# Redesigning a nanobody against a DUF1311 protein

The target was a DUF1311 domain-containing protein from Silanimonas sp.: MVRILVPLLLCAAFAPGSTSASDRQFTSCMHRAGGITLEMLNCIGQAQERAEARLATTLSKAIGSLSPSRHDSLGDAQRAWLAYRRAHCGFLADPEGGTSASLVSADCWLSLTQERVAFLDTLVDHSTVLLR

The starting nanobody, numbered sequentially like the target: QVQLVESGGGLVQAGGSLRLSCAASGRTDNIRYMGWFRQAPGKERDIVAAIMRNMPVTYYADSVKGRFTISRDNAKNTVYLQMNSLKPEDTAVYYCNAVIRPSGSDDQYDSWGQGTQVTVSS

All structures and binding effects here were computed, not measured.

## T58L

The first candidate changed the nanobody's Thr58, in CDR2, whose backbone hydrogen-bonded to target Ser102. T58L was expected to weaken the complex relative to the starting design, our initial reference. Leucine only grazed Ser102, perhaps because its bulk shifted the backbone.

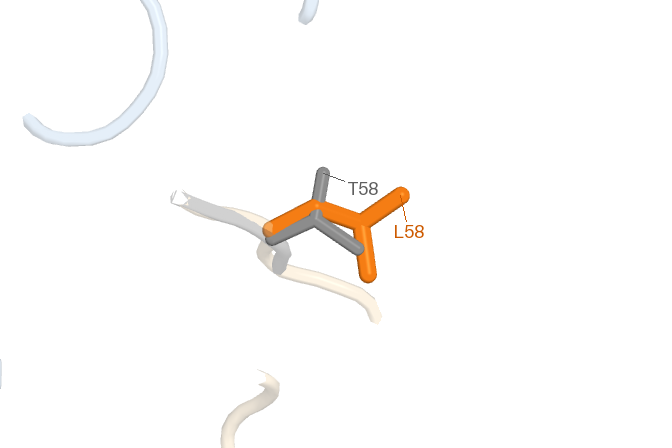
T58L, with no target residue near enough to draw; close-ups show old side chains gray, new ones orange and target residues blue. Each close-up shows one of several predicted models, with close polar atoms joined by dashes; the text goes by what most predictions agree on, which may be fewer bonds.

## R32L + P56K

Binder Arg32, in CDR1, touched target Gln46 and formed a salt bridge with Glu49, while binder Pro56 rested against target Trp109. By the model's reckoning, this candidate bound far more weakly than the reference. No reliable pose emerged, so neither change could be singled out.

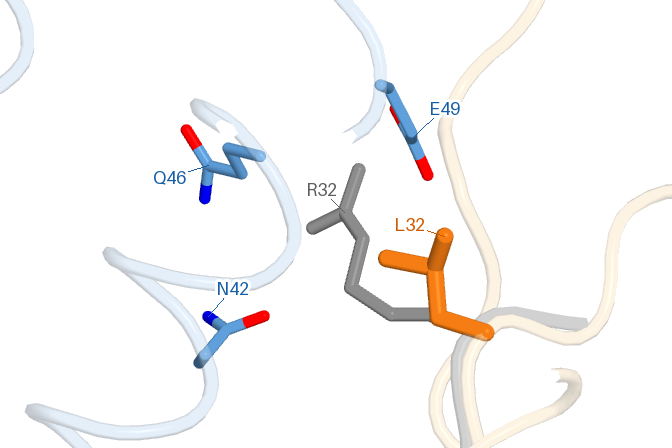
R32L laid onto the earlier pose, with target Asn42, Gln46 and Glu49.

## Q108E

In CDR3, Gln108 hydrogen-bonded to target Asn42. I'd call Q108E a predicted winner, and it became the reference. Glutamate kept that bond and added one to target Gln46, plausibly because its carboxylate could accept hydrogen bonds from both amides.

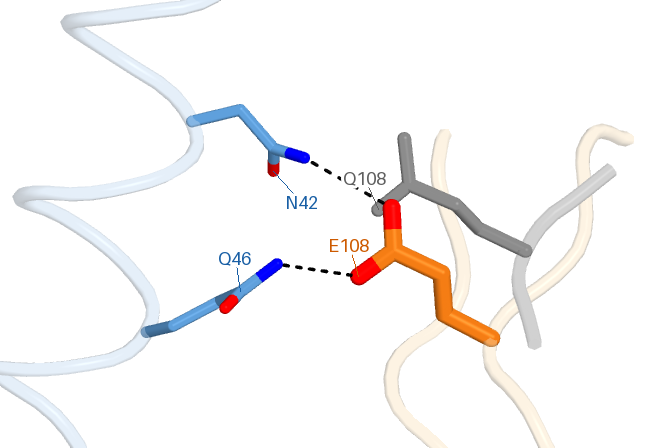
Q108E with target Asn42 and Gln46.

## R101K + E108I

Also in CDR3, Arg101 now only brushed target Glu49, while Glu108 held those two amides. Introducing this pair sharply lowered predicted binding. Lys101 barely reached target Gln46, and Ile108 barely reached Asn42. Isoleucine's side chain cannot hydrogen-bond, which probably contributed.

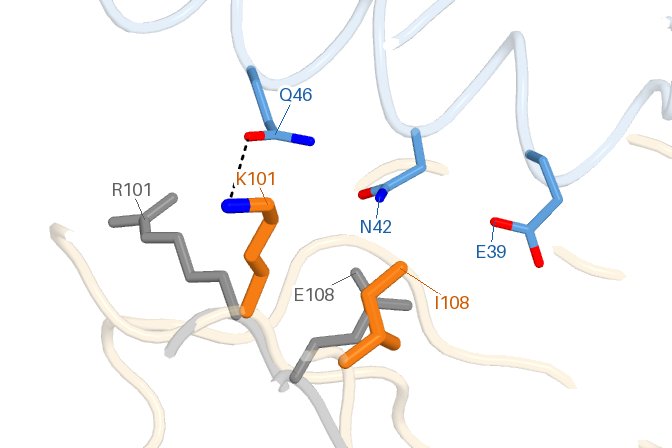
E108I and R101K, the old binder laid onto the new pose, with target Glu39, Asn42 and Gln46.

## M55V

Met55, in CDR2, nestled among target Ile44, Gln48, Ala106 and Trp109. Against the target, the M55V form performed far worse than the reference in the model. Valine retained only Gln48, and binder Arg32 left target Gln46. In this setting, the shorter side chain apparently left the hydrophobic patch uncovered.

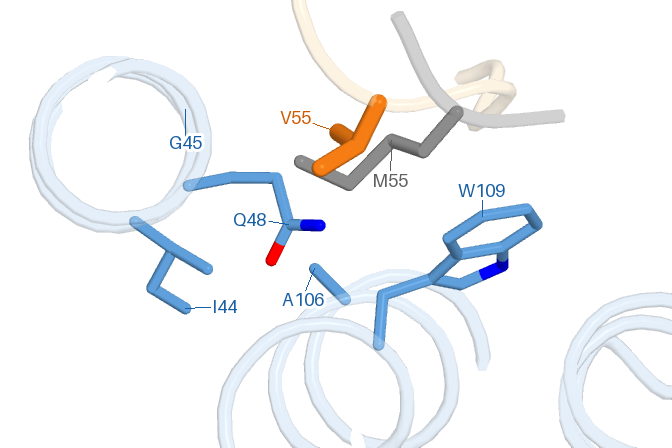
M55V with target Ile44, Gly45, Gln48, Ala106 and Trp109.

## R32F + Y59F + E108D

Binder Arg32 engaged target Asn42, Gly45, Gln46 and Glu49; binder Tyr59 lay against target Thr37, Leu41 and Thr99; and binder Glu108 bonded to Asn42 and Gln46. Predicted binding by this candidate trailed the reference. Phe59 preserved its packing, but Phe32 kept only Gln46, and the shorter Asp108 had no stable partner. The lost polar contacts seemed the likeliest cause.

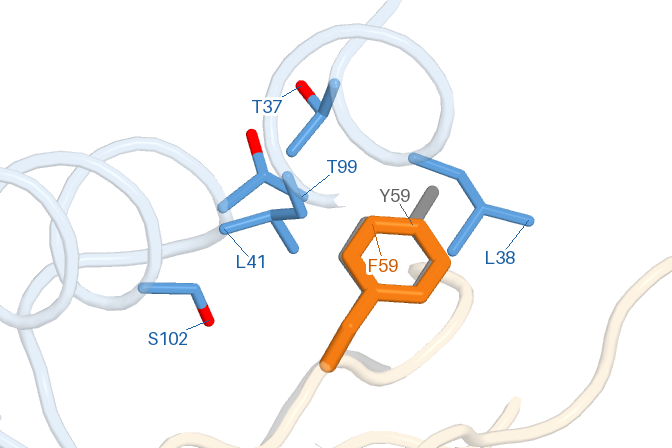
Y59F with target Thr37, Leu38, Leu41, Thr99 and Ser102.

## R101F

This candidate changed only Arg101, with its marginal contact to target Glu49. R101F was expected to weaken the complex. Phenylalanine settled against target Gln46 and binder Asp106 bonded to target Gln25, but binder Glu108 lost its Gln46 bond. The ring may have crowded a useful polar contact.

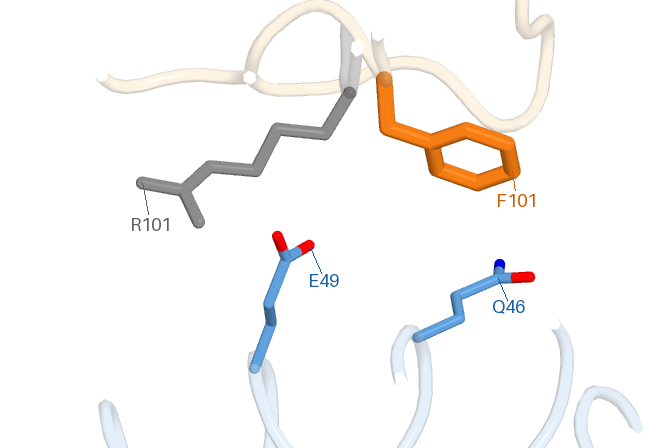
R101F with target Gln46 and Glu49.

## P56I + V57I + Y59F

In CDR2, Pro56 touched target Trp109; Val57 covered target Ser102, Ser105 and Ala106; and Tyr59 met target Thr37, Leu41 and Thr99. The model reckoned this candidate a far weaker binder. It found no dependable pose, leaving no contacts to explain the result, though losing proline might have loosened the loop.

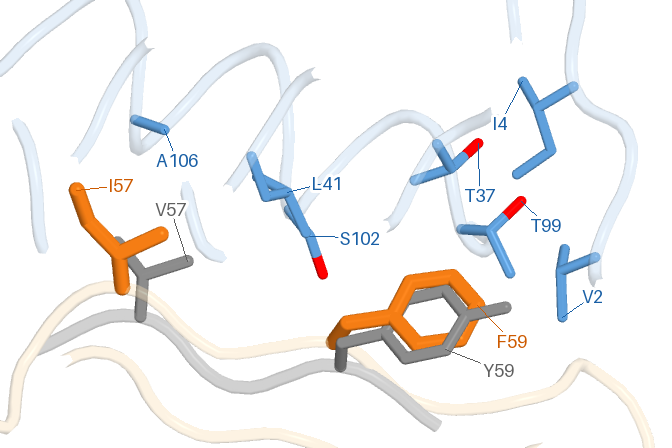
Y59F and V57I with target Val2, Ile4, Thr37, Leu41, Thr99, Ser102 and Ala106.

## M52L + N54A

In the same loop, Met52 leaned on target Leu41, and Asn54 only skimmed target Glu49 and Trp109. I'd call this pair a winner for predicted binding, and it became the reference. Leu52 kept Leu41, and Ala54 tucked against target Gly45 and Gln48. Binder Tyr59 gained target Leu38, although binder Arg32 lost Gln46. Together, the compact side chains perhaps fitted the helix more snugly.

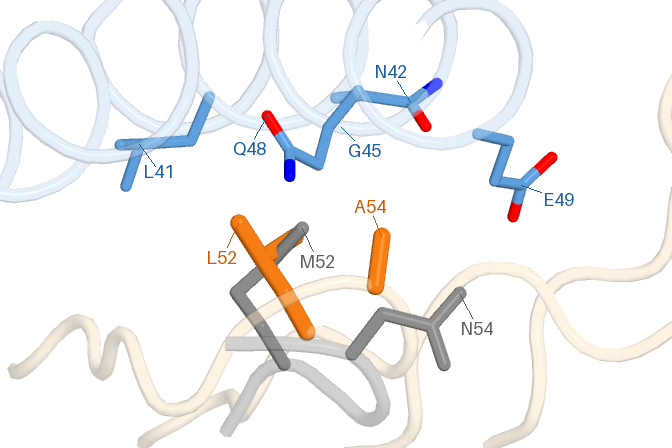
N54A and M52L with target Leu41, Asn42, Gly45, Gln48 and Glu49.

## M55V with Leu52 and Ala54

In the new reference, binder Met55 still contacted target Ile44, Gln48, Ala106 and Trp109. Introducing M55V greatly lowered computed binding. Valine held Gln48 and Trp109 but missed the other two, and binder Tyr59 lost target Leu38. Incomplete packing again seemed responsible.

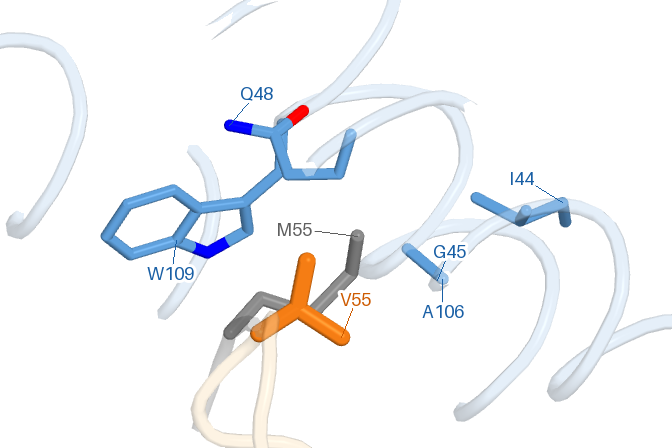
M55V with target Ile44, Gly45, Gln48, Ala106 and Trp109.

## N30G + M55V + S105T

Here the change at Met55, with its same partners, came with changes at the binder's Asn30 in CDR1 and Ser105 in CDR3, neither steadily touching the target. This form performed far worse than the reference in the predictions. Gly30 and Thr105 found no lasting partners, and Val55 reached only target Gln48 and Trp109, suggesting the same packing gap.

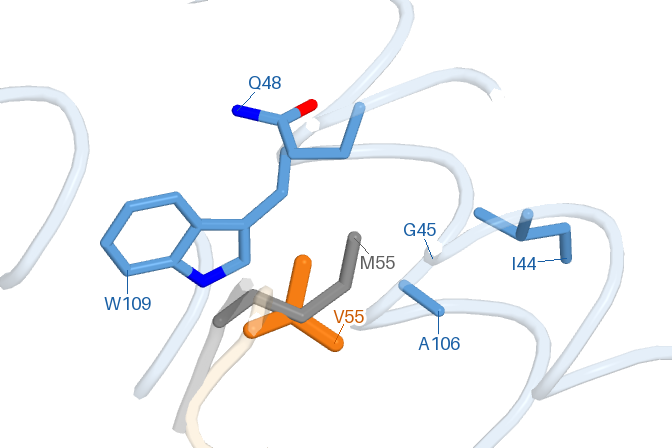
M55V with target Ile44, Gly45, Gln48, Ala106 and Trp109.

## L52F + A54Y + E108H

Binder Leu52 touched target Leu41, binder Ala54 sat against target Gly45 and Gln48, and binder Glu108 bonded to target Asn42 and Gln46. This candidate's modelled binding fell behind the reference. Phe52 kept Leu41, Tyr54 traded Gly45 for Glu49, and His108 made no steady contact. Binder Tyr33 and Met55 lost target Leu38 and Gln48, respectively, so the rings may have pried the surfaces apart.

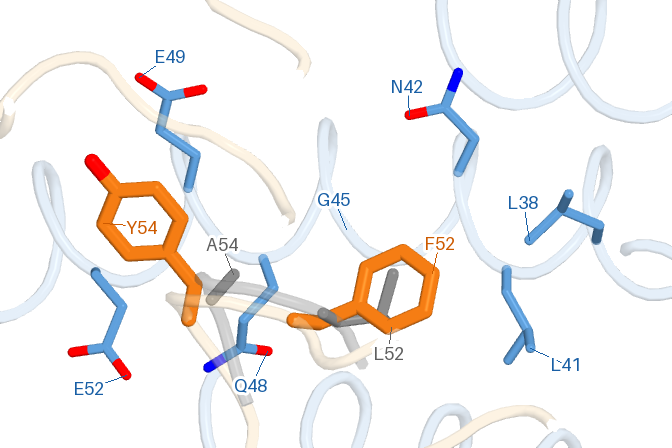
A54Y and L52F with target Leu38, Leu41, Asn42, Gly45, Gln48, Glu49 and Glu52.

## M34V + M55V + P102R

The binder's Met34 in CDR1 and Pro102 in CDR3 had no steady target contacts, while Met55 occupied its usual patch. This combination was expected to strengthen the complex, and it became the reference. Val34 and Arg102 made no stable contacts either, but Val55 now reached target Ala106 as well as Gln48 and Trp109.

Binder Arg32, Ala50 and Asp106 gained target Gln46, Leu38 and Gln25, respectively, while binder Val57 lost Ser102 and binder Arg101 lost a Gln46 bond. Since M55V alone had hurt, one or both companions presumably repositioned the loops.

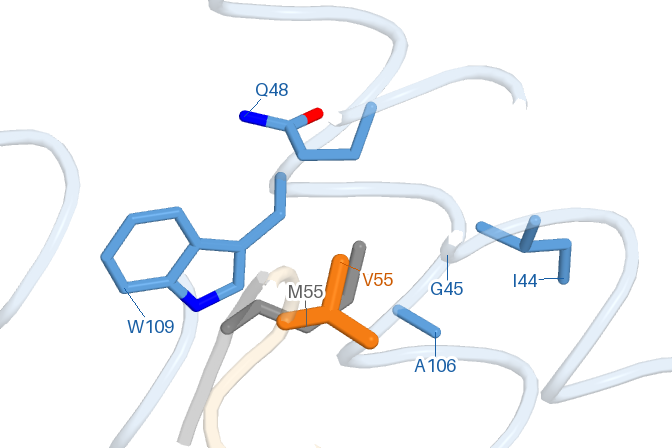
M55V with target Ile44, Gly45, Gln48, Ala106 and Trp109.

## R32G + P56N

Binder Arg32 touched target Gln46 and paired with Glu49, and binder Pro56 lay against target Trp109. By the model's reckoning, this candidate was the weaker binder. Asn56 kept Trp109, but Gly32 scarcely met Glu49, and binder Ala50 lost target Leu38. Binder Val55 gained target Ile44 and a backbone bond to Trp109, and binder Lys65 bonded to target Gly98, yet these apparently could not offset the missing salt bridge or proline.

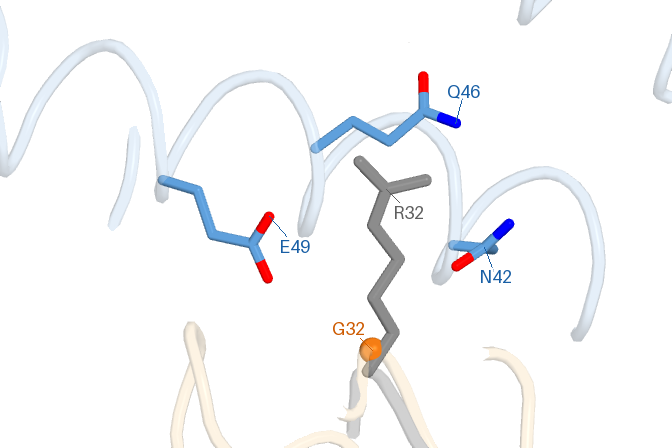
R32G with target Asn42, Gln46 and Glu49.

## A54S

Binder Ala54 sat against target Gly45 and Gln48. I'd call A54S neutral for predicted binding, and the reference stayed. Serine kept both contacts, probably because it is nearly as small.

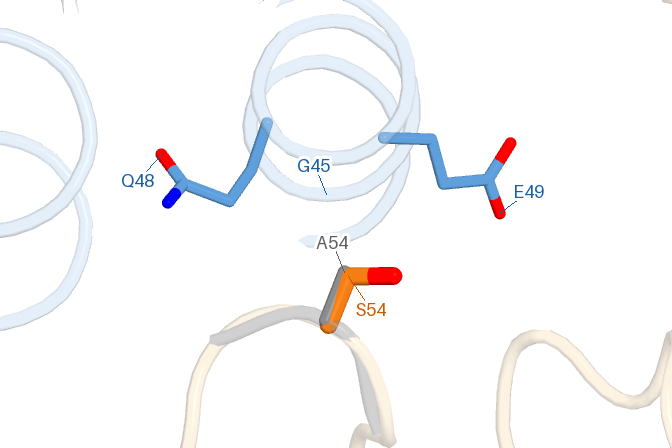
A54S with target Gly45, Gln48 and Glu49.

## What this target wants from a binder

The best design carried M34V + M52L + N54A + M55V + P102R + Q108E. It had a confidently modelled interface and was predicted to bind far better than the start.

Its sequence: QVQLVESGGGLVQAGGSLRLSCAASGRTDNIRYVGWFRQAPGKERDIVAAILRAVPVTYYADSVKGRFTISRDNAKNTVYLQMNSLKPEDTAVYYCNAVIRRSGSDDEYDSWGQGTQVTVSS

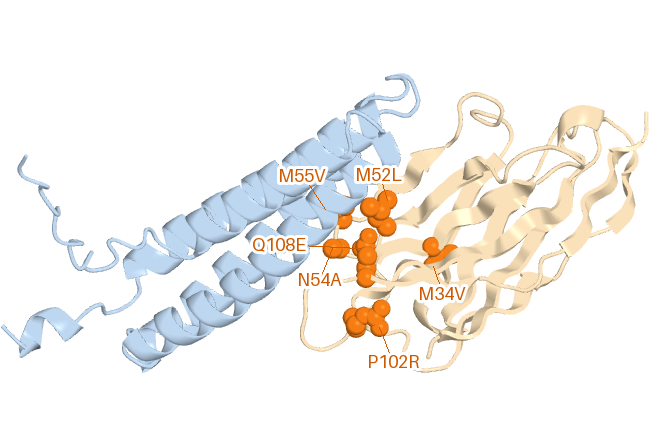
The final complex, target pale blue and binder pale orange, with changed side chains as orange spheres.

The predictions favored close, largely hydrophobic packing: binder Tyr33, Ile47, Ala50, Leu52 and Tyr59 over target Leu38 and Leu41, and binder residues 55 to 57 over target Ala106 and Trp109. Binder position 54 suited small alanine or serine, and 58 favored threonine over leucine. Position 55 preferred methionine to valine when changed alone; valine prospered only alongside M34V + P102R.

Around that core, the predictions favored polar partners: binder Arg32 for target Glu49, and binder Glu108 for target Asn42. They disfavored every candidate that replaced these two, Pro56 or Arg101, or put rings at 52 and 54, although most of those changes were tested only in combination.